# Minibinder against a thioredoxin domain-containing protein

The target was a thioredoxin domain-containing protein from Actinomycetes.

Target sequence: MRNVSFTRRAALALPLGIVGLAGCASTDTSARYDTGYVEGSGVSTEIAVDKRGDAYDFSGETFSGETFTLSEKRGAPVVLNVWYASCAPCRKEAPDLVKLHDTYASKGVTFVGVNVRDEAGPAQAFEQKFSIPYPSIPDRDGTIMYALRGQVSPNAVPSTLVFDAKGRVAARISGLADPSILGAMIDRVLSE

Starting binder: GSEEELKELDKRMAERLLENPPEGVDPEEFKELYEKYKDFKDGKLDYKKFVEGLYKLFLKQNQ

Every structure and every change in binding described here was computed, not measured.

## Around target Tyr146 and Arg149

Changing binder arginine 12 to lysine and glutamate 52 to lysine left predicted binding about as it was. Position 12 had no steady target contact with either side chain. Lys52 lay against target Tyr146 as Glu52 had, suggesting that this contact depended on the side chain's carbon stem more than its charge. The binder moved, its Leu59 losing packing against target Gly142 and its Gln63 against target Arg140. The starting design remained the parent sequence, the best so far and the basis for the next mutant.

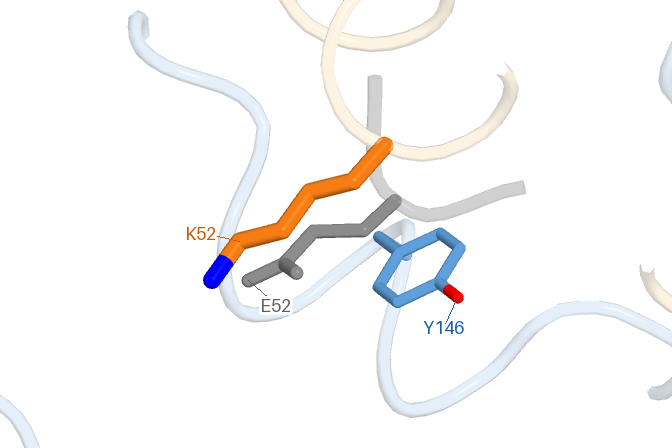
Glutamate 52 to lysine beside target Tyr146, with the old side chain gray, the new one orange and the target blue. These views use one predicted model apiece and draw its polar contacts as dashes; the description keeps to bonds found in a majority of the models.

A mutant with aspartate 10 to glutamine, arginine 12 to phenylalanine and leucine 18 to alanine was expected, if tested, to come out far behind the parent sequence. It could not be placed reliably on the target and was dropped. Of the replaced residues, only Asp10 had made steady contacts, hydrogen bonding to target Tyr146 and forming a salt bridge with target Arg149. Neutral glutamine cannot form that bridge, a plausible cause, although the change was not made alone.

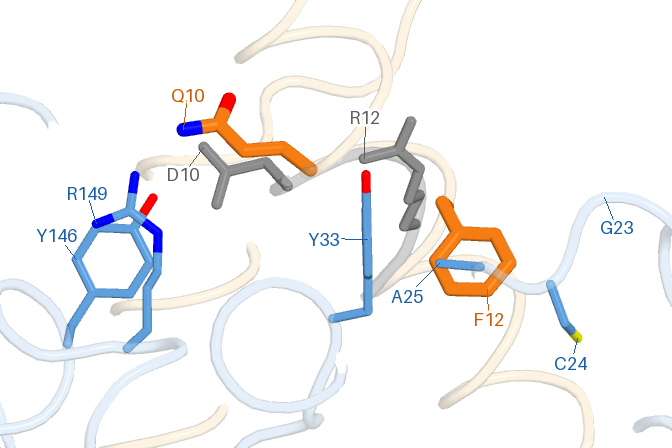
Arginine 12 to phenylalanine and aspartate 10 to glutamine, overlaid on the parent pose near target Tyr33, Tyr146 and Arg149.

Consider aspartate 10 to glutamine with leucine 17 to phenylalanine and glutamine 63 to phenylalanine. Together they badly hurt predicted binding and were discarded, with no dependable bound arrangement emerging. Besides removing the charge of Asp10, this mutant replaced a residue that had hydrogen bonded to both the backbone and side chain of target Arg140, which a phenyl ring cannot do. Either loss could have mattered, while binder Leu17 had made no steady contact.

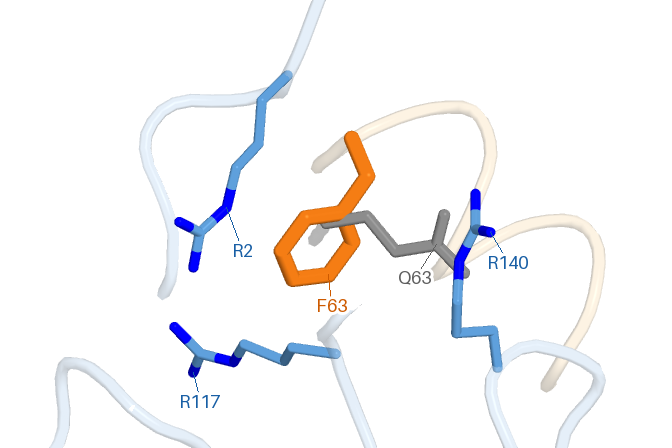
Glutamine 63 to phenylalanine, overlaid on the parent pose near target Arg2, Arg117 and Arg140.

## The binder's first helix and adjoining loop

With leucine 18 to glutamine and proline 21 to isoleucine, modelled binding moved downward from the parent sequence, which was retained. The mutant's placement was uncertain. Binder Leu18 had lacked a steady target partner and Pro21 had only grazed target Ala13 and Leu14, so contacts explained little. Losing a hydrophobic side chain or a rigid loop proline may have unsettled the binder's fold.

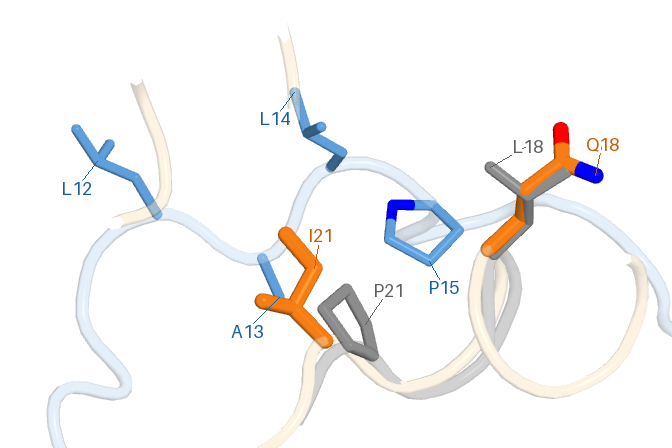
Proline 21 to isoleucine and leucine 18 to glutamine, overlaid on the parent pose near target Leu12 through Pro15.

Versus the parent sequence, the mutant with leucine 17 to isoleucine and glutamate 52 to lysine was predicted to be about as good a binder. Ile17 made no steady contact, and Lys52 again rested on target Tyr146. In the altered pose binder Lys48 also packed against that ring, while packing from Leu59 to target Gly142 and from Gln63 to target Arg140 lapsed. Neither change was carried forward.

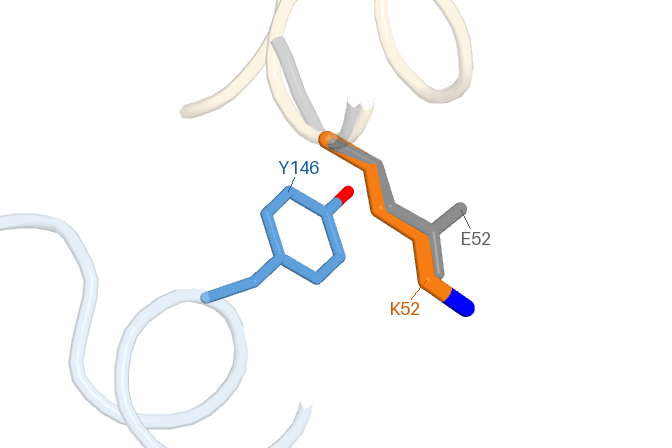
Glutamate 52 to lysine beside target Tyr146, with the parent overlaid on the new pose.

What leucine 17 to valine and proline 22 to isoleucine did to computed binding was leave it roughly unchanged, so the parent sequence stayed. Neither position engaged the target steadily, before or after. The binder shifted and its Met13 came away from target Arg149, apparently at little cost.

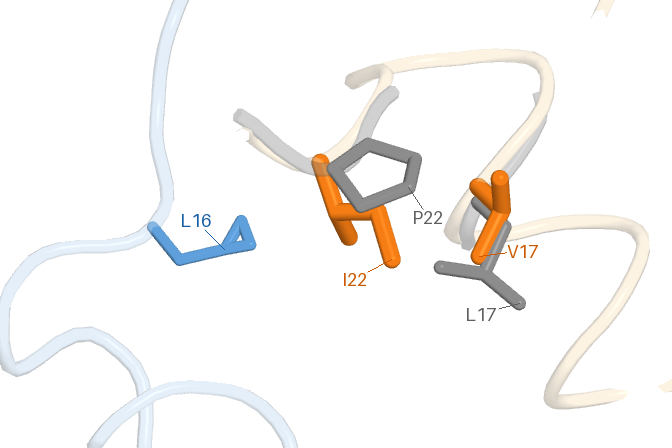
Proline 22 to isoleucine and leucine 17 to valine near target Leu16, with the parent overlaid on the new pose.

## The binder's third helix along target Met145 and Pro154

If tested, glutamate 32 to alanine with leucine 59 to phenylalanine was expected to finish far ahead of the parent sequence. Position 32 had no steady target contact in either form. Phe59 met the same target residues as Leu59, namely Val116, Gly142, Met145 and Pro154, and its broad ring probably filled this nonpolar patch more fully. As the pose adjusted, binder Lys56 gained a salt bridge to target Asp141 and a hydrogen bond to target Thr143. The changes were not tried separately, and both entered the new parent sequence.

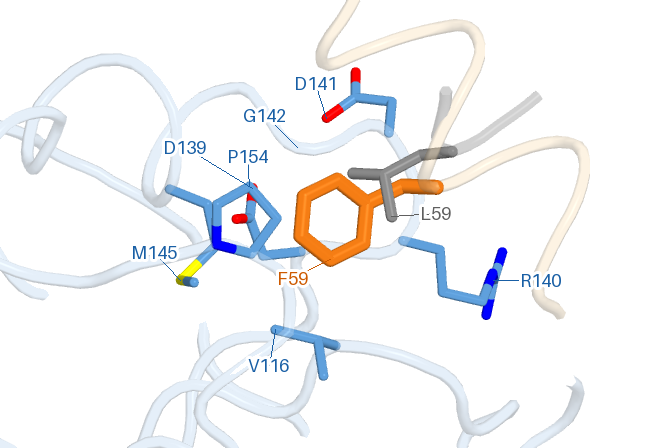
Leucine 59 to phenylalanine among target Val116, Asp141, Gly142, Met145 and Pro154.

Next came glutamate 52 to lysine, glycine 53 to glutamate and glutamine 61 to asparagine. They hurt predicted binding and were not kept. Lys52 preserved the contact with target Tyr146, and positions 53 and 61 had no steady partners. However, the binder repositioned, separating its Lys56 from target Asp141 and Thr143 and its Phe58 from target Asn155. Glu53, one helical turn from Lys56, may have competed for that lysine's charge.

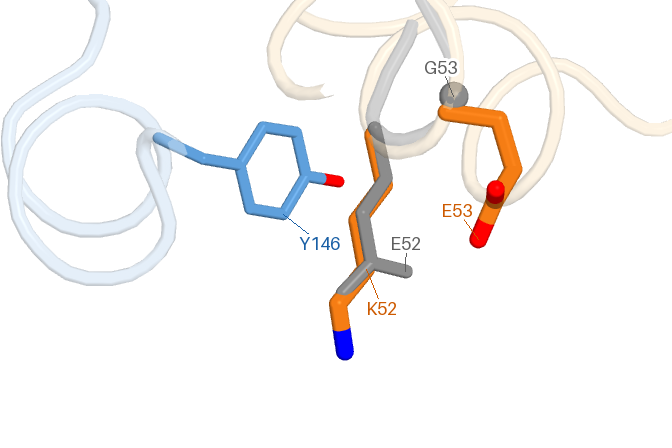
Glutamate 52 to lysine and glycine 53 to glutamate near target Tyr146, with the parent overlaid on the new pose.

After arginine 12 to lysine, glutamate 52 to lysine and leucine 54 to tyrosine, modelled binding moved upward, and this mutant became the parent sequence. The pose changed, with Lys52 lying against target Tyr146 and Tyr54 brushing target Pro154, where Leu54 had made no steady contact. The two lysine changes had been neutral in the starting design, which pointed to the larger, aromatic Tyr54. That comparison involved a different parent, though, and so light a touch hardly explained the gain.

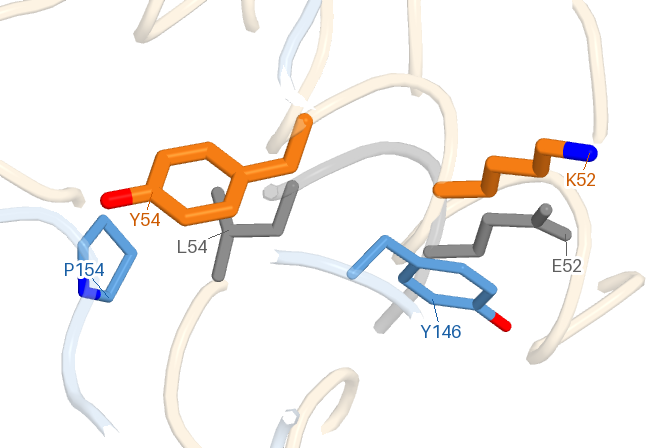
Glutamate 52 to lysine and leucine 54 to tyrosine with target Tyr146 and Pro154.

## Target Arg117, Arg140 and the neighboring surface

Against the parent sequence, the mutant with lysine 7 to glutamate, lysine 44 to glutamate and asparagine 62 to tyrosine was predicted to be the stronger binder. Asn62 had made a backbone hydrogen bond with target Arg117, whereas Tyr62 packed against that residue, a pairing that suits an aromatic ring and arginine's flat, charged end. The binder resettled, its Ser2 gaining a hydrogen bond to target Asp54 and its Leu9 leaving target Gly150. Positions 7 and 44 made no steady contacts, though their charge reversals could have contributed. All three changes were carried forward.

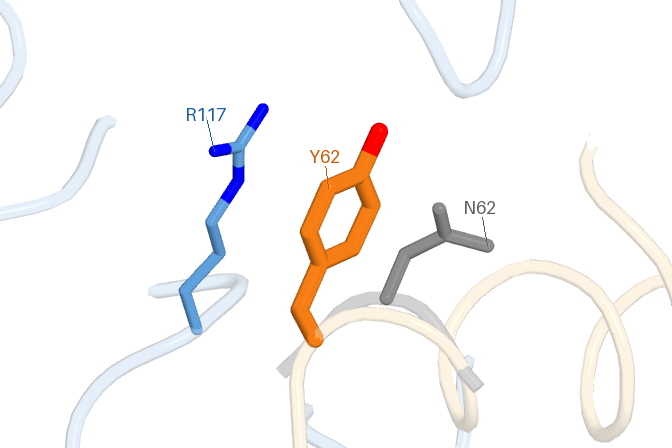
Asparagine 62 to tyrosine beside target Arg117, with the parent overlaid on the new pose.

The effect of asparagine 20 to tyrosine, glutamate 23 to histidine and phenylalanine 59 to tyrosine was to weaken computed binding, and none was adopted. Tyr59 kept the packing partners of Phe59 and added a hydrogen bond to the backbone of target Pro154, but the binder moved and its Ser2 lost a hydrogen bond to target Asp54. Placing a hydroxyl in a nonpolar patch may have cost more than the new bond returned. In the binder's loop, Tyr20 found no steady partner and His23 only skimmed target Arg9, but neither could be excluded.

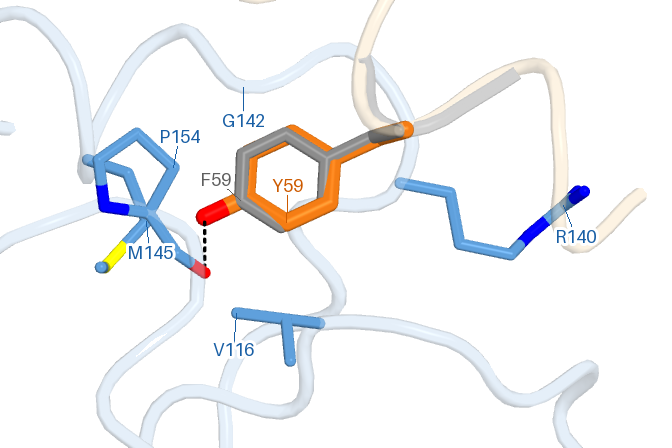
Phenylalanine 59 to tyrosine among target Val116, Gly142, Met145 and Pro154, with the parent overlaid on the new pose.

Put to a test, tyrosine 55 to glutamine with glutamine 63 to tyrosine was expected to fall far behind the parent sequence. No reliable complex was obtained, and the mutant was set aside. Binder Tyr55 had spanned target Met145, Tyr146 and Pro154, a surface that a smaller, polar glutamine would probably cover poorly. Gln63 had packed against target Arg140 and hydrogen bonded to its backbone, so either change could have been responsible.

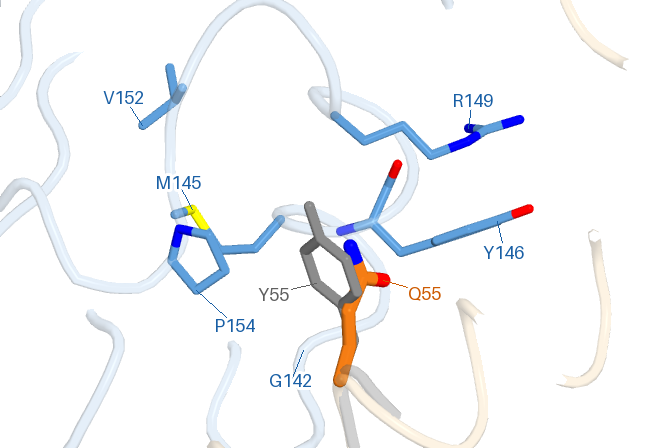
Tyrosine 55 to glutamine, overlaid on the parent pose near target Met145, Tyr146, Arg149 and Pro154.

## The edges of the interface

Take leucine 17 to proline with glutamate 23 to aspartate. The pair severely hurt predicted binding and was rejected. Neither position had steady target contacts. Binder Met13 slid off target Arg149, but that had happened before without penalty. Since isoleucine and valine had been tolerated at position 17, a likelier cause was proline distorting the first helix, as it cannot donate a backbone hydrogen bond.

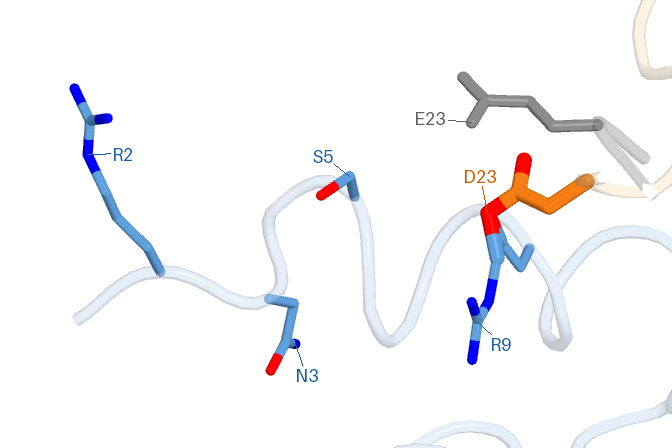
Glutamate 23 to aspartate with target Arg2, Asn3, Ser5 and Arg9.

Following asparagine 20 to proline and tyrosine 62 to asparagine, modelled binding moved downward, leaving the parent sequence in place. Asn62 traded packing against target Arg117 for the earlier backbone hydrogen bond. In the resulting pose, binder Leu9 returned to target Gly150, while Ser2 lost a hydrogen bond to target Asp54 and Glu5 approached that like charge. This reversal supported a role for Tyr62, although Pro20, without any steady target contact, might also have strained the loop.

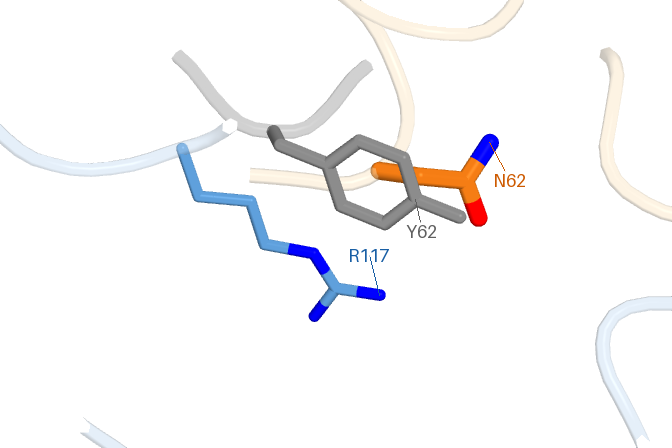
Tyrosine 62 to asparagine beside target Arg117.

Compared with the parent sequence, the mutant with glutamate 23 to histidine and phenylalanine 58 to tryptophan was predicted to be a much weaker binder, and was not kept. Trp58 still contacted target Pro154 and Asn155, but the binder was displaced and its Lys48 lost a backbone hydrogen bond with target Tyr146. The bulkier ring may have levered the third helix out of position. His23 made no steady contact, yet every mutant altering Glu23 fared worse, so tryptophan could not take all the blame.

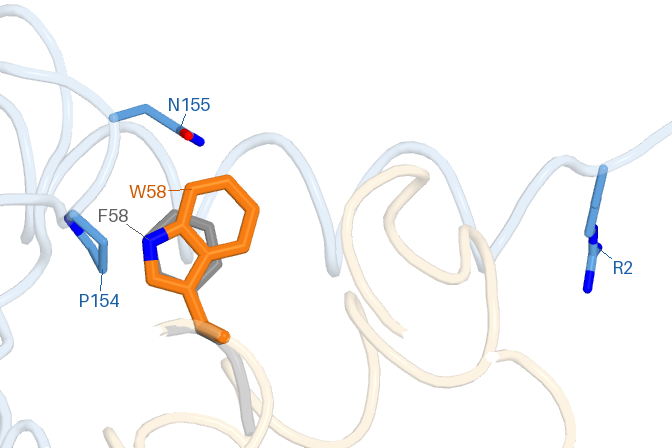
Phenylalanine 58 to tryptophan with target Arg2, Pro154 and Asn155.

## The whole interface

The best design was the parent sequence established by the tenth mutant, and it was predicted to bind far better than the start. Its new residues were Glu7, Lys12, Ala32, Glu44, Lys52, Tyr54, Phe59 and Tyr62.

Final binder: GSEEELEELDKKMAERLLENPPEGVDPEEFKALYEKYKDFKDGELDYKKFVKGYYKLFFKQYQ

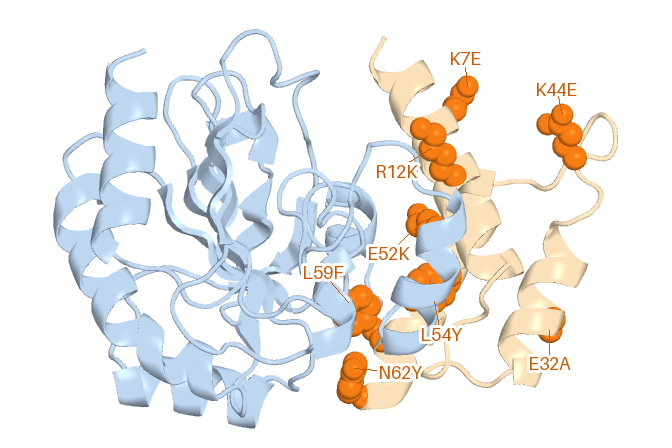
The final complex, with the target pale blue, the binder pale orange and side chains that differ from the start as orange spheres.

The predictions favored an aromatic face on the binder's third helix: Tyr55 across target Met145, Tyr146 and Pro154, Phe58 against target Pro154 and Asn155, Phe59 in the patch formed by target Val116, Gly142, Met145 and Pro154, and Tyr62 on target Arg117. Binder Lys48, Val51 and Lys52 surrounded target Tyr146, with either charge tolerated at position 52.

Around that face, the favored designs kept an acidic Asp10 for target Tyr146 and Arg149, with nonpolar Leu9 and Met13 beside the arginine. They also kept hydrogen-bonding residues at the ends, Ser2 for target Asp54 and Gln63 for target Arg140.

The predictions disfavored mutants that neutralized Asp10, removed the ring at 55 or 62, put a ring at 63, enlarged Phe58, added a hydroxyl to Phe59 or placed proline in the first helix. Each of these came with other changes, so they were reasons for caution rather than isolated effects.